The target is a YCII-related domain-containing protein.

Target sequence: MTSEEHIEGLEGWFQPWNEHDLAARPLLKIGGTYTIYTGRLTEGEVATLGRLLLGLPGARPGSMGFFSDSSGDPCLEASFEPSGITIEGQASSEQWTAWDIAFRTAVEKAKLPRFPA

Starting minibinder: SVKLDDRTERVLRAFYRVMEGFELAKGISEDEFIEIAEEVKEEALENGEEFEDPMELLSAVKARIRRMKREQ

A model of the two together, with the target as the first chain:
Amino acid sequence: MTSEEHIEGLEGWFQPWNEHDLAARPLLKIGGTYTIYTGRLTEGEVATLGRLLLGLPGARPGSMGFFSDSSGDPCLEASFEPSGITIEGQASSEQWTAWDIAFRTAVEKAKLPRFPA
Amino acid sequence: SVKLDDRTERVLRAFYRVMEGFELAKGISEDEFIEIAEEVKEEALENGEEFEDPMELLSAVKARIRRMKREQ
Repeated sequence: MTSEEHIEGLEGWFQPWNEHDLAARPLLKIGGTYTIYTGRLTEGEVATLGRLLLGLPGARPGSMGFFSDSSGDPCLEASFEPSGITIEGQASSEQWTAWDIAFRTAVEKAKLPRFPA
Repeated sequence: SVKLDDRTERVLRAFYRVMEGFELAKGISEDEFIEIAEEVKEEALENGEEFEDPMELLSAVKARIRRMKREQ
């Protein structure tokens, strides 16, 4: 991916709930919303979103969880909400970066509706 | 006996299928999920409330299911 550092249209649409949580190391505390206009999704767009979620780093079959901690529980969990797609949990910087970039890229390619920035 | 319109039902079924195997939906069939959605819509209408879109209804359905699981 030669243009990873500049992905058109993705800037500013992830809204972390708490900026302080992103200072933790070696695990980041993740909590935030991607402002995908979930209230406007059609049946086909919901199905597309389901398929793209299964293709993301660490995807766990049949769930909206990603990666596994030492207990076997998901490190990150996504959820459909009126505000968009939420993501919450704890992950390494490497896991989070890979997931965030992959998700943003997939949503842009699928042209899913987003709230205006 | 409140029923969902066809488009809302299809969208909610699509959300259920994405959530299949998700802990929240465990033990609840797709048809039972729709029945719960119809009950939630009926209760809202009895209180003079309507849902703006299928996602607002889904949010309320998820809350109902969480309560059901806490109680048994």

All structures here were modelled, and every effect on binding was computed rather than measured in an experiment.

The first mutant changed the binder's Ser59 to His, in helix 3, and ranked far lower than the starting design. Serine had rested against the target's Pro82, whereas with histidine the binder could not be placed reliably. An imidazole ring probably needed more room than that spot offered.

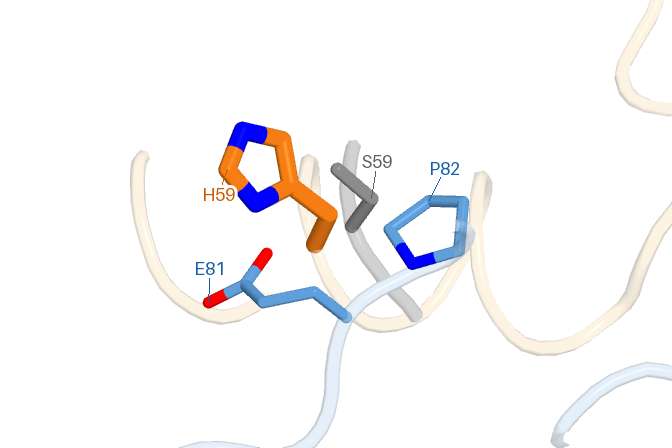
Ser59 to His beside target Glu81 and Pro82, with the old side chain in gray, the new one in orange and target residues in blue. The close-ups each come from a single predicted structure, whose polar contacts are dashed; the description keeps to bonds found in a majority of the models.

Changing Phe15 to Lys, in helix 1, made predicted binding much weaker. The phenyl ring had lain against the target's Val46 and Phe80, and the mutant gave no trustworthy complex. The likely cost was trading a broad nonpolar surface for a charge that is expensive to bury.

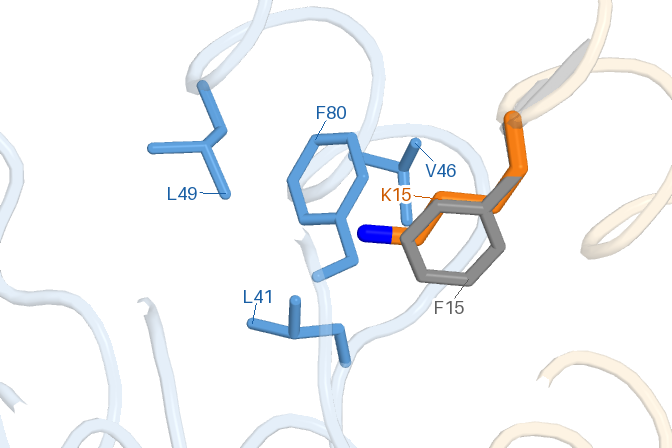
Phe15 to Lys, overlaid on the earlier pose, near target Leu41, Val46, Leu49 and Phe80.

With Lys62 to Met, in helix 3, the design was predicted to bind far worse. Lysine had hydrogen-bonded to the target's Ser79 and the backbone of Phe80, and formed a salt bridge with Glu81. Methionine has a similar reach but no charged amine to make those bonds, which may be why the binding mode became uncertain.

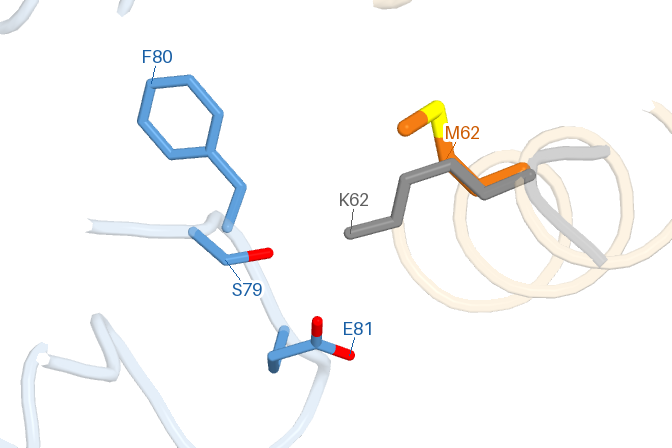
Lys62 to Met, superimposed on the earlier pose, with target Ser79, Phe80 and Glu81.

Asp53 to Asn, in the loop before helix 3, ranked higher and became the incumbent. Both side chains sat against the target's Gly39, so the contacts did not explain the gain. The replacement removed a negative charge while keeping nearly the same shape, which perhaps suited an acidic target.

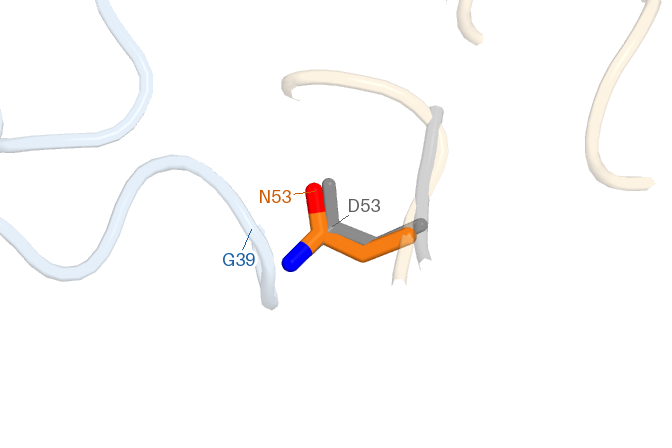
Asp53 to Asn next to target Gly39.

The next mutant combined Glu20 to Lys, in helix 1, with Phe22 to Gln, in the following loop, and its predicted binding was stronger. Position 20 only grazed the target's Gly62 before and after. Phe22 had leaned on target Ser63 and Met64; glutamine kept the Met64 contact, and the binder's Val18 now reached Met64 too. Either the charge reversal or the slimmer, polar loop residue could have helped, and both were carried forward alongside Asn53.

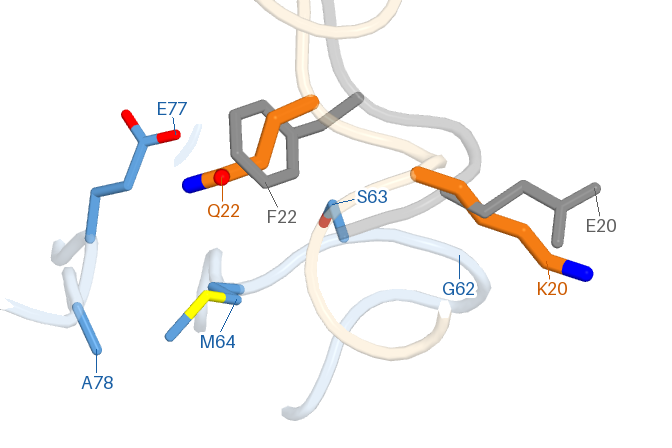
Glu20 to Lys and Phe22 to Gln, with target Gly62, Ser63, Met64, Glu77 and Ala78.

Lys62 to His ranked far below the new incumbent. Lysine's bonds to target Ser79, Phe80 and Glu81 gave way to a model with no dependable docking. Histidine is polar, but it is shorter and mostly uncharged at neutral pH, so polarity alone seemed insufficient here.

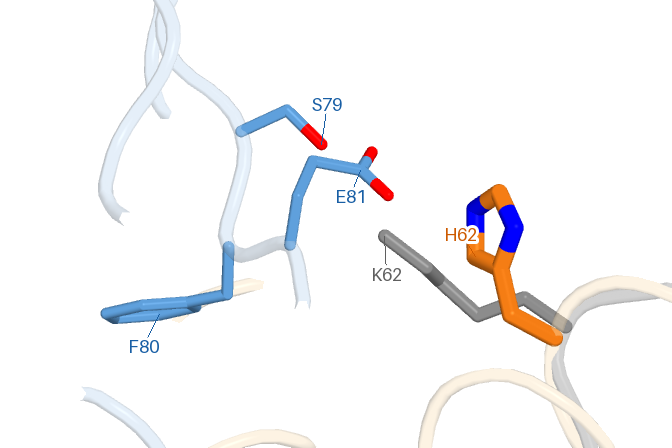
Lys62 to His, laid over the earlier pose, facing target Ser79, Phe80 and Glu81.

The helix 1 replacement Val11 to Phe was predicted to bind much worse. Valine had fitted against the target's Glu43, and the mutant had no convincing bound arrangement. The larger ring may have kept the binder's helix from settling against the target's.

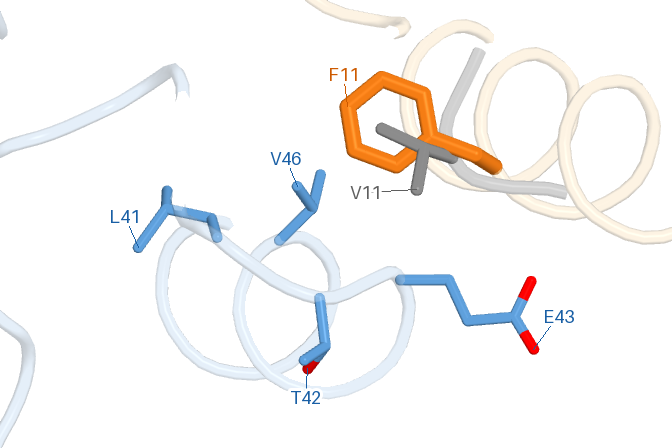
Val11 to Phe among target Leu41, Thr42, Glu43 and Val46.

Gln22 to Met left predicted binding essentially unchanged. Methionine retained the contact with target Met64, added one with Ser63 and allowed a backbone-to-backbone hydrogen bond with Gly62. Meanwhile, binder Val11 lost target Glu43, and binder Val18 lost Met64. The gains and losses apparently cancelled, and the incumbent kept Gln22.

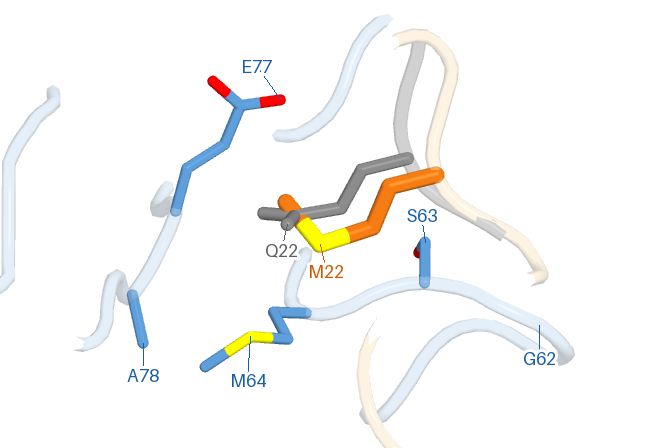
Gln22 to Met near target Gly62, Ser63, Met64, Glu77 and Ala78.

At the same loop position, Gln22 to Lys ranked far lower. Lysine gave up the target's Met64 and merely brushed Gly62, Ala78 and Ser79. The binder's Val18 and Met19 also came away from target Met64 and Phe80, respectively. Since neutral glutamine and methionine were both accommodated, a charge at the edge of this nonpolar patch was a plausible cause.

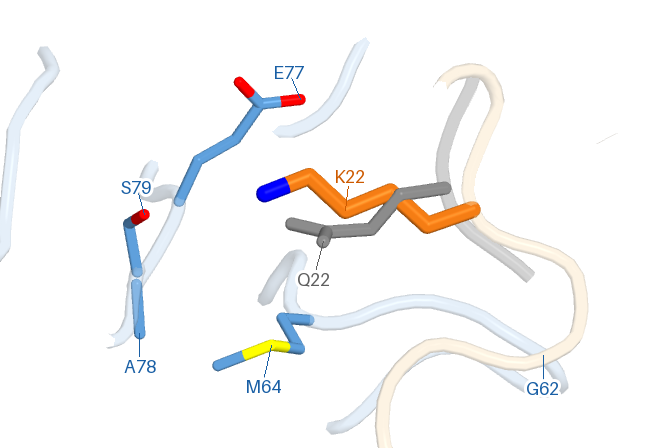
Gln22 to Lys with target Gly62, Met64, Glu77, Ala78 and Ser79.

Pairing Pro54 to Tyr with Met55 to Ile, at the start of helix 3, greatly weakened predicted binding. Proline had hardly reached the target's Gly39, while tyrosine pressed against it and hydrogen-bonded to the backbone of Thr38, Gly39 and Leu41. Isoleucine kept methionine's contacts with target Thr38, Phe80, Glu81 and Pro82 and added Gly39, although binder Asn53 lost that glycine. These mostly richer contacts did not account for the drop. Losing a rigid proline or adding a beta-branched residue might have strained the helix's first turn, but the two effects could not be separated.

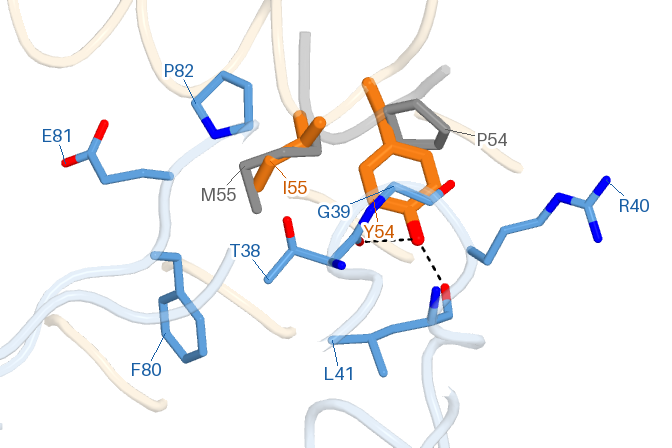
Pro54 to Tyr and Met55 to Ile, with target Thr38, Gly39, Leu41, Phe80, Glu81 and Pro82.

Met55 to Ala was predicted to bind better, and this mutant took over as the incumbent. Alanine touched only the target's Thr38, giving up Phe80, Glu81 and Pro82, while binder Val18 gained a contact with target Val46. Trimming the side chain may have let helix 1 seat more closely, a benefit that would be missed by looking only at the replaced residue.

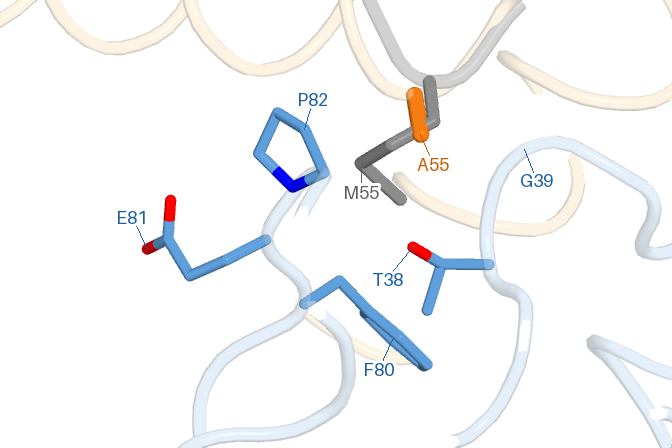
Met55 to Ala beside target Thr38, Gly39, Phe80, Glu81 and Pro82.

One turn along helix 3, Leu58 to Arg ranked much lower. Leucine had made only glancing contact with the target's Phe80, yet the arginine mutant could not be docked with any certainty. So faint a contact explained little; leucine may instead have supported the binder's own core, where a charge would fit poorly.

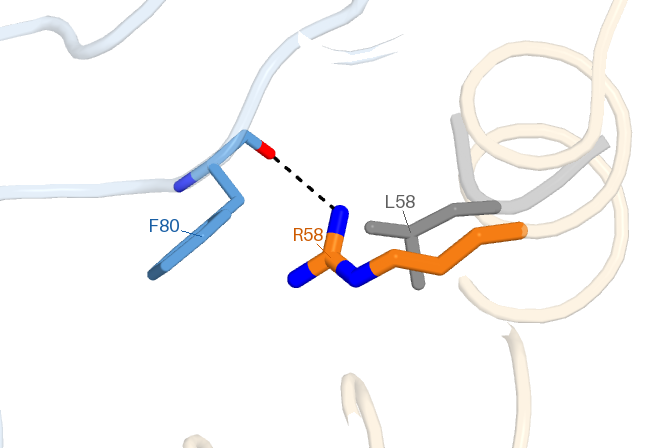
Leu58 to Arg near target Phe80.

Predicted binding was far weaker for Phe15 to Leu together with Lys62 to Arg. The original residues had covered target Val46 and Phe80 and bonded to the Ser79 to Glu81 strand, and no reliable complex emerged without them. Both replacements look conservative, but leucine lacks the flat ring, and arginine presents its charge with a different geometry. Either or both could have been responsible.

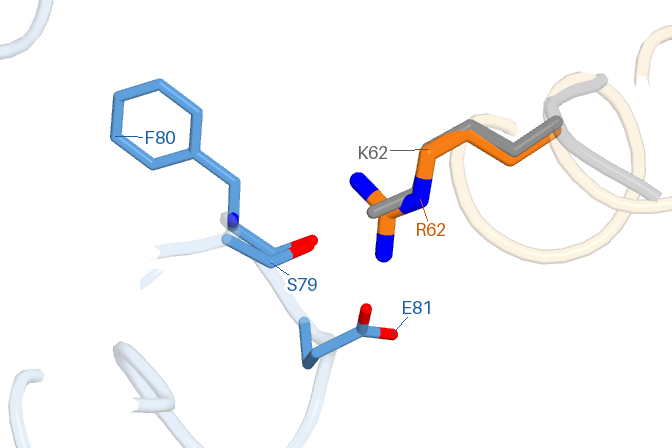
Lys62 to Arg, overlaid on the earlier pose, with target Ser79, Phe80 and Glu81.

A mutant carrying Gln22 to Leu and Ala55 to Phe ranked far lower. In the incumbent, Gln22 touched target Met64 and by now also hydrogen-bonded to Glu77 and the backbone of Ala78, while Ala55 met Thr38. The mutant's placement was uncertain. Leucine's side chain cannot form those bonds, and phenylalanine restored bulk where trimming had helped, so each was a suspect.

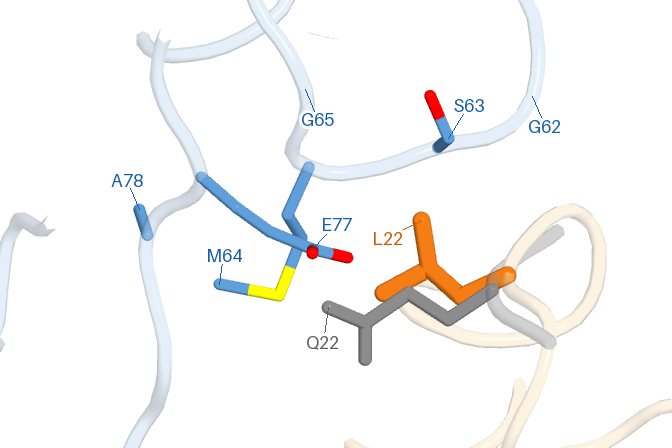
Gln22 to Leu, superimposed on the earlier pose, near target Gly62, Met64, Glu77 and Ala78.

Gly21 to Thr, just past helix 1, was predicted to bind worse. Glycine's main chain had hydrogen-bonded to that of the target's Gly62, whereas threonine simply rested against it. Binder Val18 also lost target Val46, and binder Met19 lost Phe80. Glycine can adopt backbone angles that other residues resist, and the loop probably relied on that freedom.

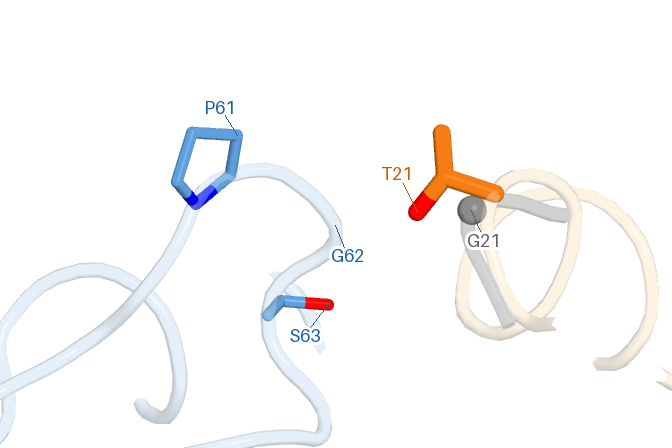
Gly21 to Thr alongside target Pro61, Gly62 and Ser63.

Lys20 to His plus Gly21 to Asp ranked lower than the incumbent. Position 20 still only skimmed the target's Gly62. Aspartate, like threonine, touched Gly62 without the backbone hydrogen bond, and the same contacts of binder Val18 and Met19 disappeared. The repeated pattern pointed to the loss of glycine, though a contribution from histidine could not be excluded.

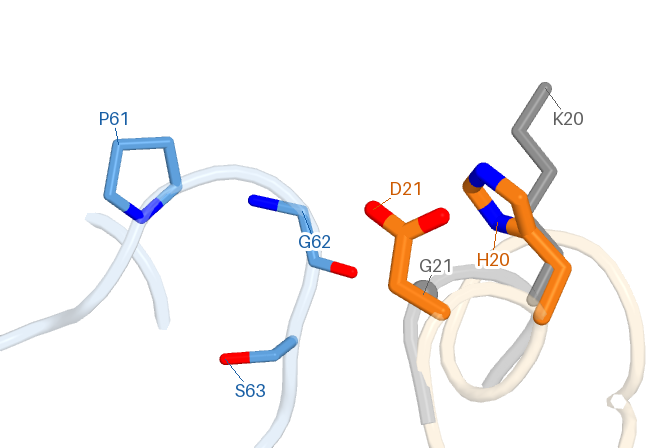
Lys20 to His and Gly21 to Asp, with target Pro61, Gly62 and Ser63.

In helix 1, Arg7 to Ala and Ala14 to Gly together gave much weaker predicted binding. Arg7 had scarcely met the target's Leu41, while Ala14 had nestled against Glu43 and Val46; the mutant had no well-defined position on the target. Glycine removes a packing methyl group and tends to loosen helices, making it a plausible cause, but it was not tested alone.

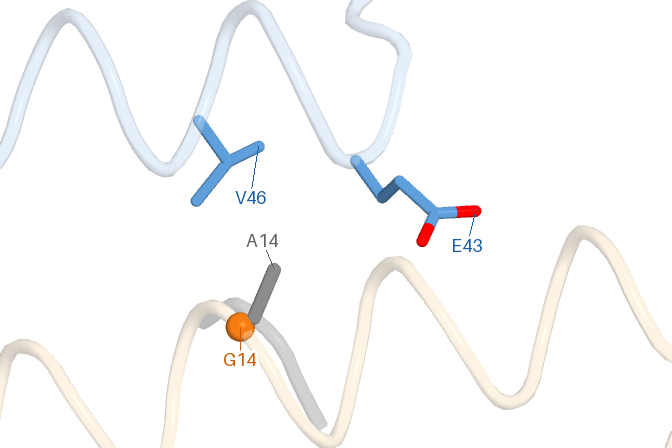
Ala14 to Gly, laid over the earlier pose, opposite target Glu43 and Val46.

Val18 to Phe, also in helix 1, ranked far lower. The ring kept valine's contacts with target Gly50, Met64 and Phe80 but exchanged Val46 for Leu53. Nearby, binder Met19 left Phe80, and binder Gly21 and Gln22 lost their hydrogen bonds to Gly62 and Glu77, respectively. The extra bulk seemed to lever the adjoining loop away from the target.

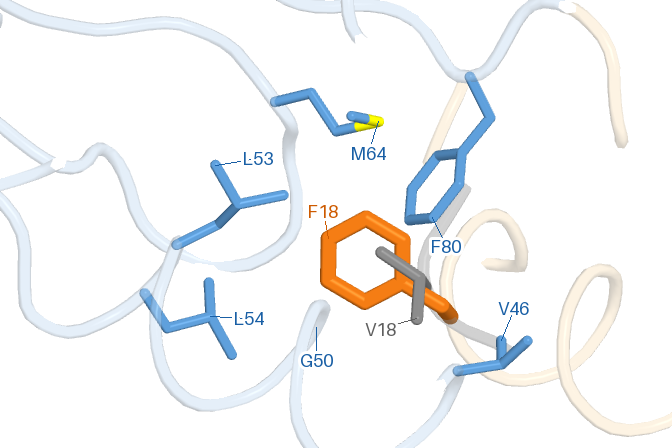
Val18 to Phe among target Val46, Gly50, Leu53, Met64 and Phe80.

The best design overall carried Glu20 to Lys, Phe22 to Gln, Asp53 to Asn and Met55 to Ala. It ranked far higher than the start, and its interface was modelled with confidence.

Final sequence: SVKLDDRTERVLRAFYRVMKGQELAKGISEDEFIEIAEEVKEEALENGEEFENPAELLSAVKARIRRMKREQ

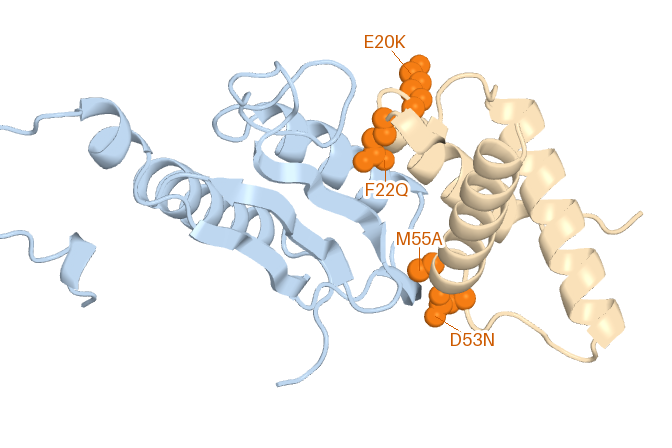
The whole final complex, with the target in pale blue, the binder in pale orange and side chains that differ from the start as orange spheres.

For this target, the predictions favored a closely fitted nonpolar face on the binder's helix 1. Compact Val11, Ala14 and Val18 lay along the target helix bearing Glu43, Val46 and Gly50, and aromatic Phe15 covered target Val46 and Phe80. Binder Arg10 added a salt bridge to Glu43, though it was never varied. On helix 3, they favored lysine at 62 for bonding to the target's Ser79 to Glu81 strand, small side chains at 55 and 59, and leucine at 58. In the binder's loops, they preferred glycine at 21, neutral and flexible glutamine or methionine at 22, and asparagine over aspartate at 53.

The choices to avoid, according to the same predictions, were bulky rings at binder positions 11, 18 and 59, positive charges at 15, 22 and 58, and giving up Gly21 or Lys62.